# Side-chain swaps in an antibody Fv against an endospore appendage protein

The target is an endospore appendages core domain-containing protein from Bacillaceae.

Target sequence: MHGRKNGKQRPLCIAFPAPVSCPPCSSVCNVVCNEICGNILLNDRVMNLEIWKRGIIGKSTVTVAVFNSTMSNSSIKVTIIRVIGNPVEFIVPFGNTLSTTVDDAKSVIVSQENVGSTEGKYCLEVCFAVSG

Starting Fv, numbered sequentially along each chain: VH: QVQLQESGPGLVKPSQTLSLTCSFSGFSLASGQTNAGWIRQPSGKGLEWLAHIYFSGTTAYNPSLKSRLTISKDTSKNQVSLKITSVTAADTAVYFCAHMERGIYYYDYWGQGTLVTVSS VL: DIQMTQSTSSLSASVGDRVTITCRASQSHVYFLNWYQQKPGKAVKLLIYYINQLASGVPSRFSGSGSGTDYTLTISSLQQEDFATYFCQQTWAEPWTFGQGTKLEIK

All structures and binding outcomes are predictions drawn from computed models of the interface, not measurements.

## Light-chain H29W

The H29W variant is predicted to bind worse than the starting design. Light-chain H29, in CDR-L1, only grazes target E50 and K53, and the tryptophan version cannot be placed reliably. A bulky ring may suit this charged patch poorly. The start remains the incumbent, the best design so far.

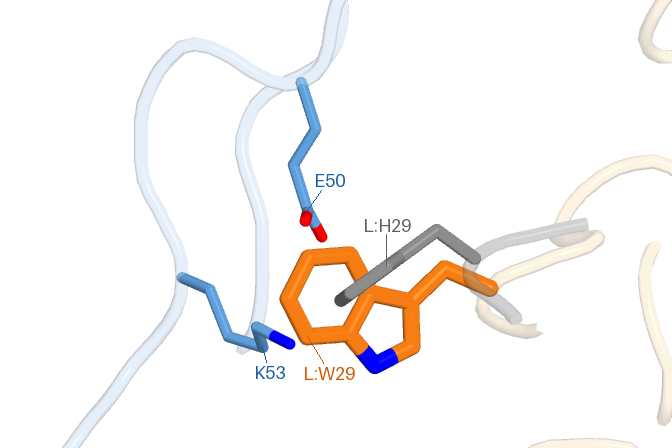
Light-chain H29W beside target E50 and K53, with the old side chain gray, the new one orange and target residues blue. Here and below, any dashes link polar atoms that lie close in one sampled model; the description keeps to bonds found in a majority of the models.

## Heavy-chain S56N

One would expect the S56N variant to bind more tightly than the incumbent. In CDR-H2, serine scarcely reaches target N114, whereas the longer asparagine rests against it. Heavy-chain T58 also gains a hydrogen bond to the backbone of target V115, suggesting a better-seated loop. The swap is carried forward.

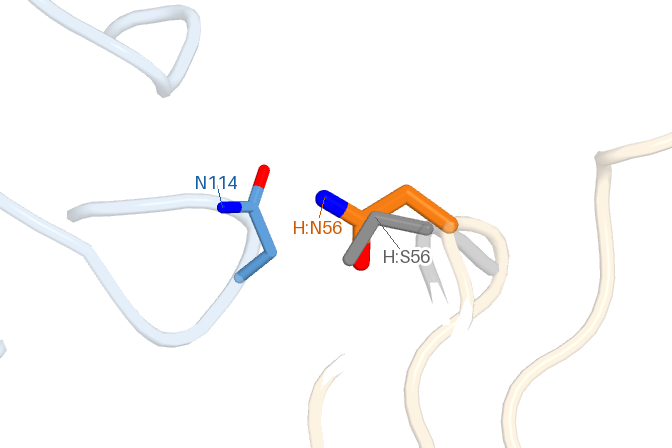
Heavy-chain S56N beside target N114.

## Light-chain Y50A

Relative to the incumbent, Y50A seems to strongly disfavor the modelled complex. Light-chain Y50, in CDR-L2, merely brushes target P87 and E89, yet with alanine the binding geometry becomes uncertain. Such slight contacts do not explain so large a loss.

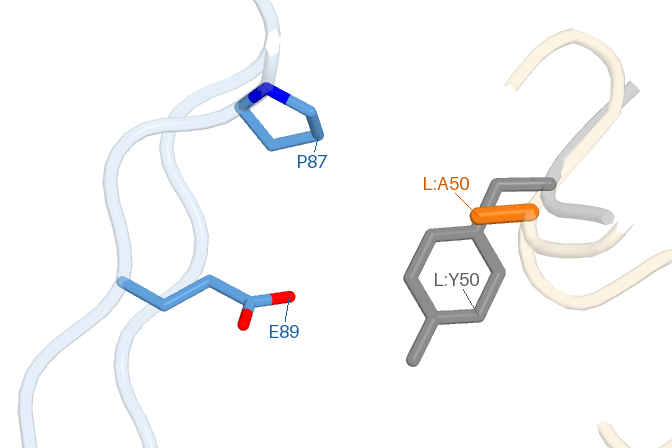
Light-chain Y50A beside target P87 and E89.

## Heavy-chain T58Y

The predicted verdict on T58Y is a severely impaired binder. Heavy-chain T58, in CDR-H2, lies against target V115 and hydrogen-bonds to its backbone. Tyrosine yields no dependable arrangement, perhaps because its ring is too large for this close approach.

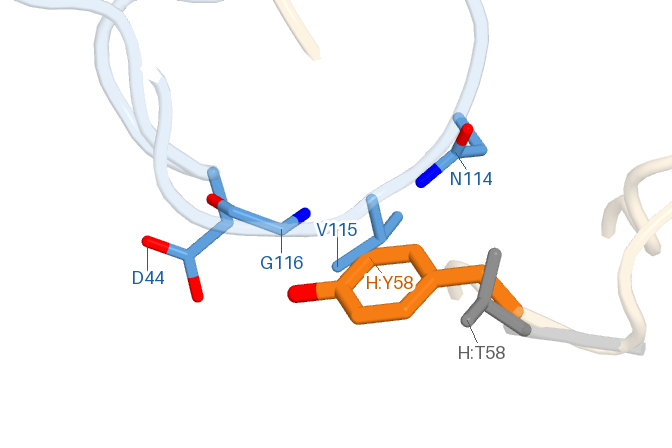
Heavy-chain T58Y, laid onto the earlier design's pose, with target D44, N114, V115 and G116.

## Heavy-chain F55L

With F55L, computed binding strength shrinks sharply. Heavy-chain F55 presses against target E113 and N114 from CDR-H2, while the leucine variant has no well-defined placement. Leucine is also hydrophobic, so the ring's broad, flat face may be what matters.

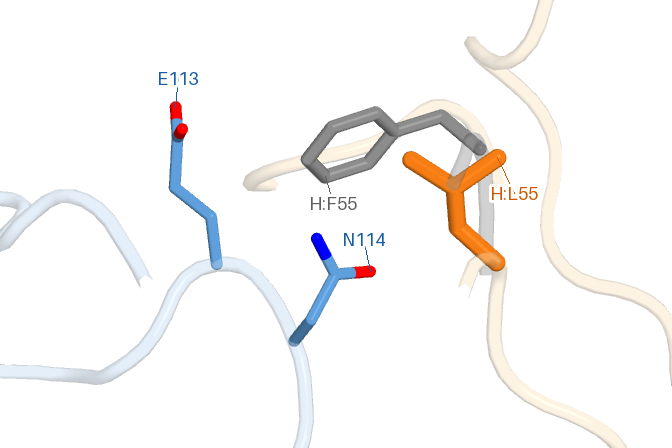
Heavy-chain F55L beside target E113 and N114.

## Light-chain H29D

The H29D variant is predicted to bind the target better. In the incumbent, light-chain H29 touches and hydrogen-bonds to target K53. Aspartate forms a salt bridge instead, and pairing a negative charge with the lysine plausibly accounts for the gain. This variant becomes the incumbent.

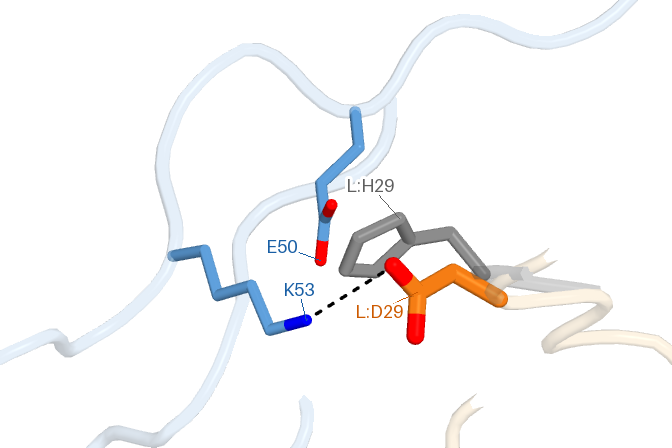
Light-chain H29D beside target E50 and K53.

## Heavy-chain T58R

One would expect T58R to bind far more weakly than the incumbent. Threonine supplies packing and a hydrogen bond at target V115, but the arginine variant cannot be positioned with confidence. As with tyrosine, excess size is a likely cause.

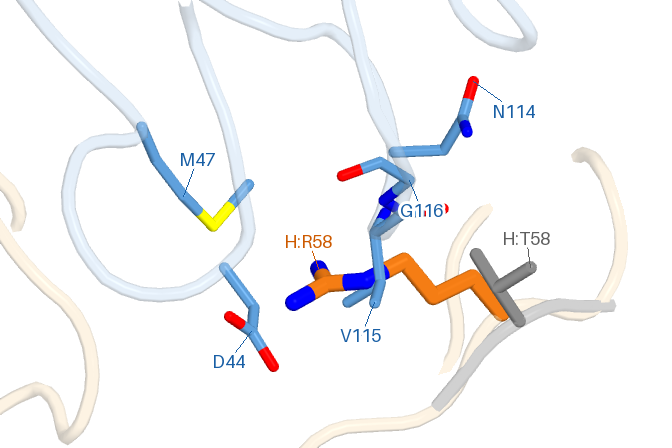
Heavy-chain T58R, laid onto the earlier design's pose, with target D44, M47, N114, V115 and G116.

## Heavy-chain T58S

Relative to the incumbent, T58S seems to leave predicted complex formation essentially unaffected. Serine keeps both the contact with target V115 and the bond to its backbone. A small hydroxyl-bearing side chain thus appears sufficient, with or without threonine's methyl group. The incumbent retains threonine.

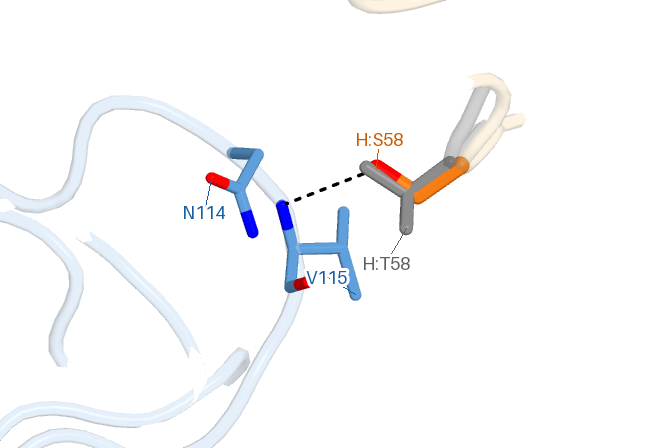
Heavy-chain T58S beside target N114 and V115.

## Heavy-chain N56D

For N56D, the computed verdict is a much poorer binder. Heavy-chain N56 rests on target N114, whereas aspartate leaves the docking unresolved. The two side chains are nearly identical in shape, which points to the added charge or the lost amide donor.

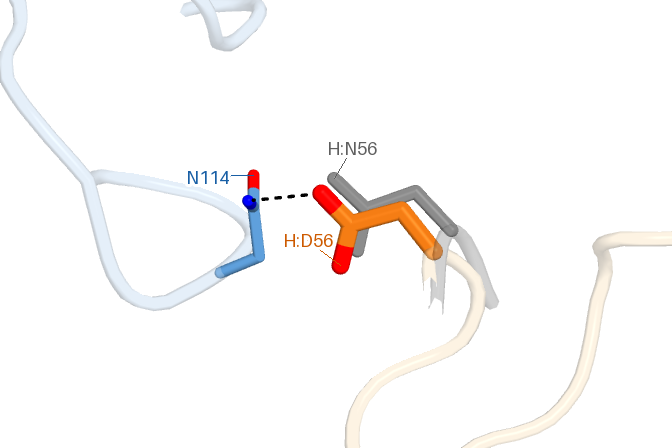
Heavy-chain N56D beside target N114.

## Light-chain W92T

With W92T, modelled binding strength falls steeply. Light-chain W92, in CDR-L3, covers target N48 and I109 and hydrogen-bonds to that asparagine through its own backbone. Threonine gives no trustworthy geometry. It could in principle keep the backbone bond, so the missing ring is the likelier cause.

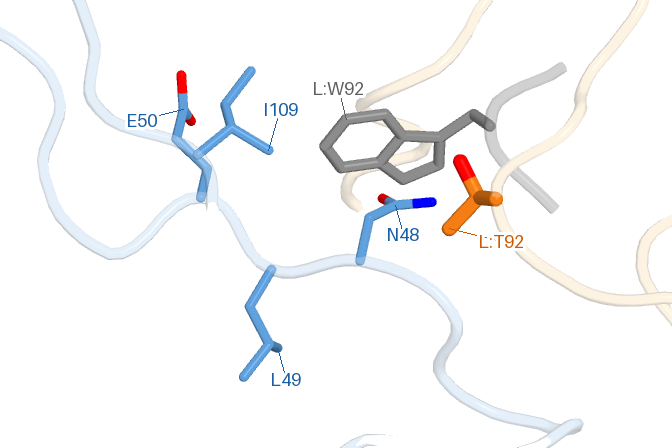
Light-chain W92T beside target N48, L49, E50 and I109.

## Heavy-chain Y54Q

The Y54Q variant is predicted to bind far worse. Heavy-chain Y54, in CDR-H2, spans target E113, N114 and V115, and no reliable placement emerges with glutamine. A flexible amide probably cannot replace a rigid ring lying across this loop.

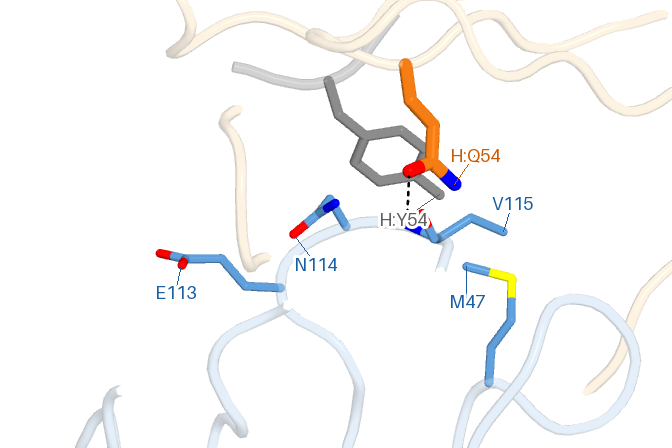
Heavy-chain Y54Q beside target M47, E113, N114 and V115.

## Heavy-chain G103L

One would expect G103L to bind much more weakly than the incumbent. This CDR-H3 position keeps its backbone hydrogen bond to target K77, the leucine reaches target I91, and heavy-chain Y105 gains contact with target K77. However, heavy-chain T58 loses its bond to the target V115 backbone. Accommodating a side chain here may shift the Fv, costing more than the added contacts return.

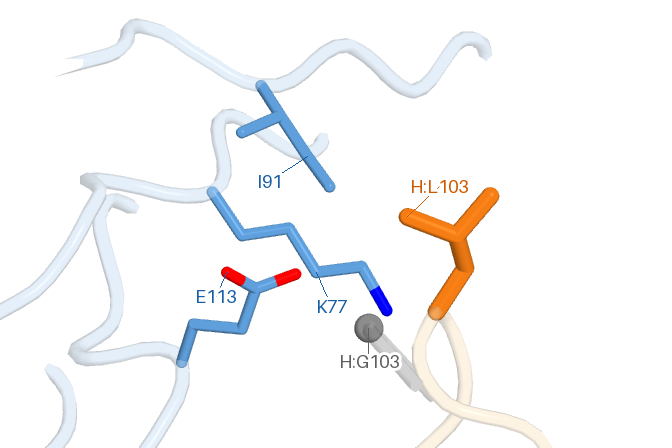
Heavy-chain G103L beside target K77, I91 and E113.

## Heavy-chain N56L

Relative to the incumbent, N56L seems to disfavor the modelled complex. Leucine still meets target N114, but heavy-chain F55 loses contact with that residue. Heavy-chain T58 now touches and hydrogen-bonds to target N114, giving up its bond to the target V115 backbone. Asparagine may therefore help to keep its neighbors aligned.

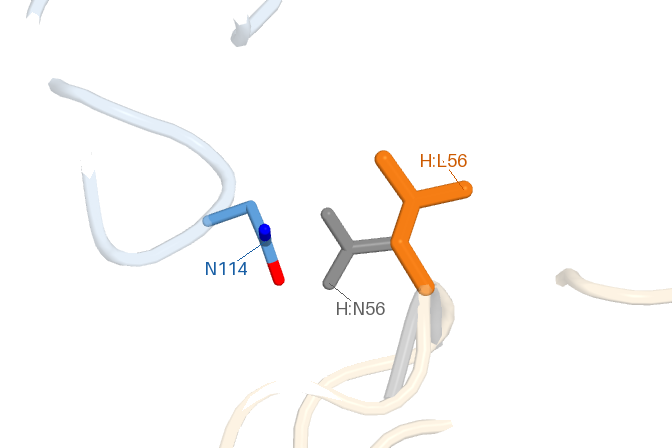
Heavy-chain N56L beside target N114.

## Light-chain E94F

The predicted verdict on E94F is an improved binder. Glutamate at this CDR-L3 position contacts target M47, while phenylalanine reaches both M47 and V115 of the target. These nonpolar side chains probably suit a ring better than a carboxylate. Heavy-chain T58 loses its packing against target V115 but keeps the hydrogen bond. The swap joins the incumbent.

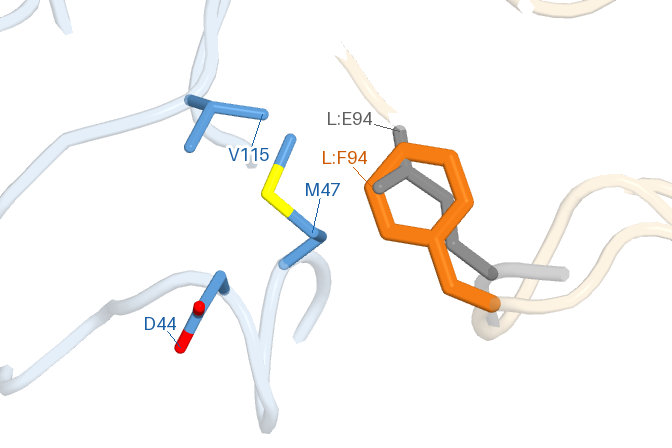
Light-chain E94F beside target D44, M47 and V115.

## Heavy-chain Y54L

With Y54L, computed binding strength shrinks greatly. Where tyrosine covers target E113, N114 and V115, leucine keeps only N114. Heavy-chain F55 and N56 both lose that target asparagine, while heavy-chain T58 gains contact with it and forfeits its bond to target V115. The tyrosine appears to seat much of CDR-H2.

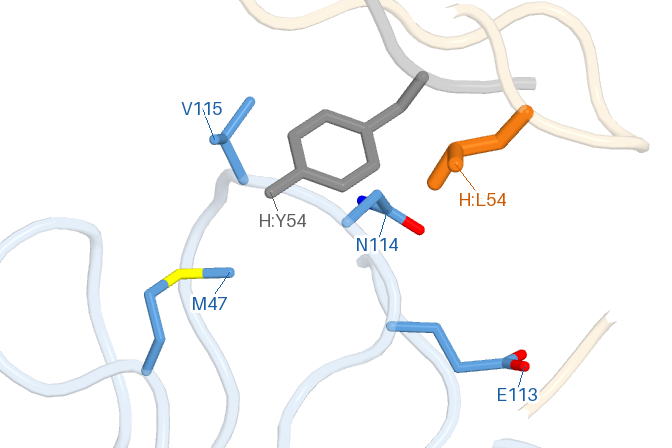
Heavy-chain Y54L beside target M47, E113, N114 and V115.

## Heavy-chain Y54V

The Y54V variant is predicted to bind much worse. Valine only skims target E113, N114 and V115, all of which tyrosine lies against. It is probably too short to fill the space.

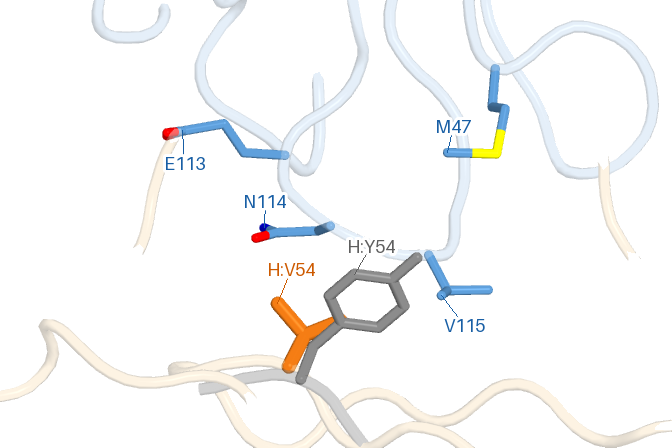
Heavy-chain Y54V beside target M47, E113, N114 and V115.

## Heavy-chain Y54N

One would expect Y54N to bind far more weakly than the incumbent. Tyrosine's contacts with target E113, N114 and V115 give way to an uncertain arrangement. As with glutamine, leucine and valine, loss of the aromatic surface is the simplest interpretation.

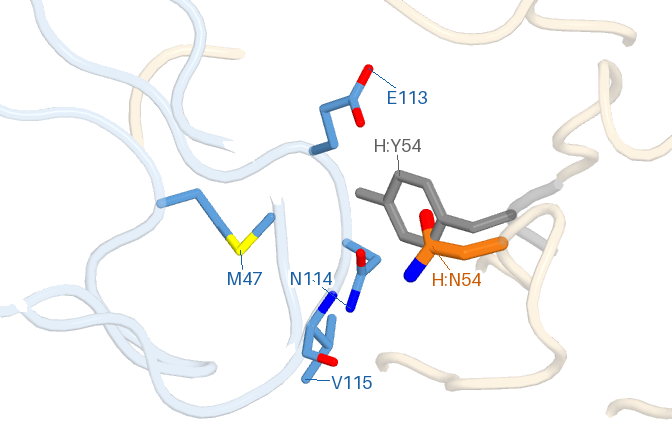
Heavy-chain Y54N beside target M47, E113, N114 and V115.

## Heavy-chain S56N with light-chain H29D and E94F

The best design carries these three swaps. It is predicted to bind far better than the start, and its interface is modelled with confidence.

Final Fv: VH: QVQLQESGPGLVKPSQTLSLTCSFSGFSLASGQTNAGWIRQPSGKGLEWLAHIYFNGTTAYNPSLKSRLTISKDTSKNQVSLKITSVTAADTAVYFCAHMERGIYYYDYWGQGTLVTVSS VL: DIQMTQSTSSLSASVGDRVTITCRASQSDVYFLNWYQQKPGKAVKLLIYYINQLASGVPSRFSGSGSGTDYTLTISSLQQEDFATYFCQQTWAFPWTFGQGTKLEIK

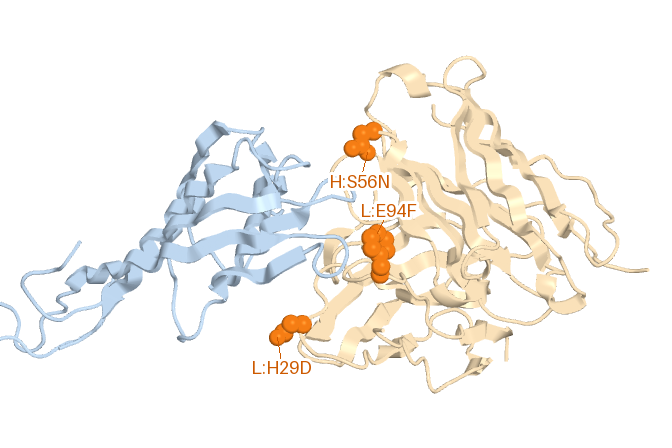
The whole final complex, with the target pale blue, the binder pale orange and side chains that differ from the start as orange spheres.

The predictions favor a binder that fits CDR-H2 closely to the target loop from E113 to V115. This calls for aromatic rings at heavy-chain Y54 and F55, a neutral amide at heavy-chain N56, and threonine or serine at heavy-chain position 58. In CDR-H3, glycine is preferred to leucine at heavy-chain position 103. Heavy-chain R102 forms a salt bridge with target E113, and heavy-chain Y105 bonds to the backbone of target Q112, although neither is tested by a swap.

On the light chain, the predictions favor aspartate at position 29 opposite target K53, despite the like charge of target E50 nearby. They also favor light-chain W92 over target N48 and I109, light-chain F94 against target M47 and V115, and keeping light-chain Y50 even though its contacts are sparse.

The swaps to avoid, by these predictions, are those that remove the rings at heavy-chain 54 and 55 or light-chain 50 and 92, add bulk at heavy-chain 58 or 103 or light-chain 29, or put aspartate or leucine at heavy-chain 56. A new contact is best judged alongside what the rest of the interface gives up to make it.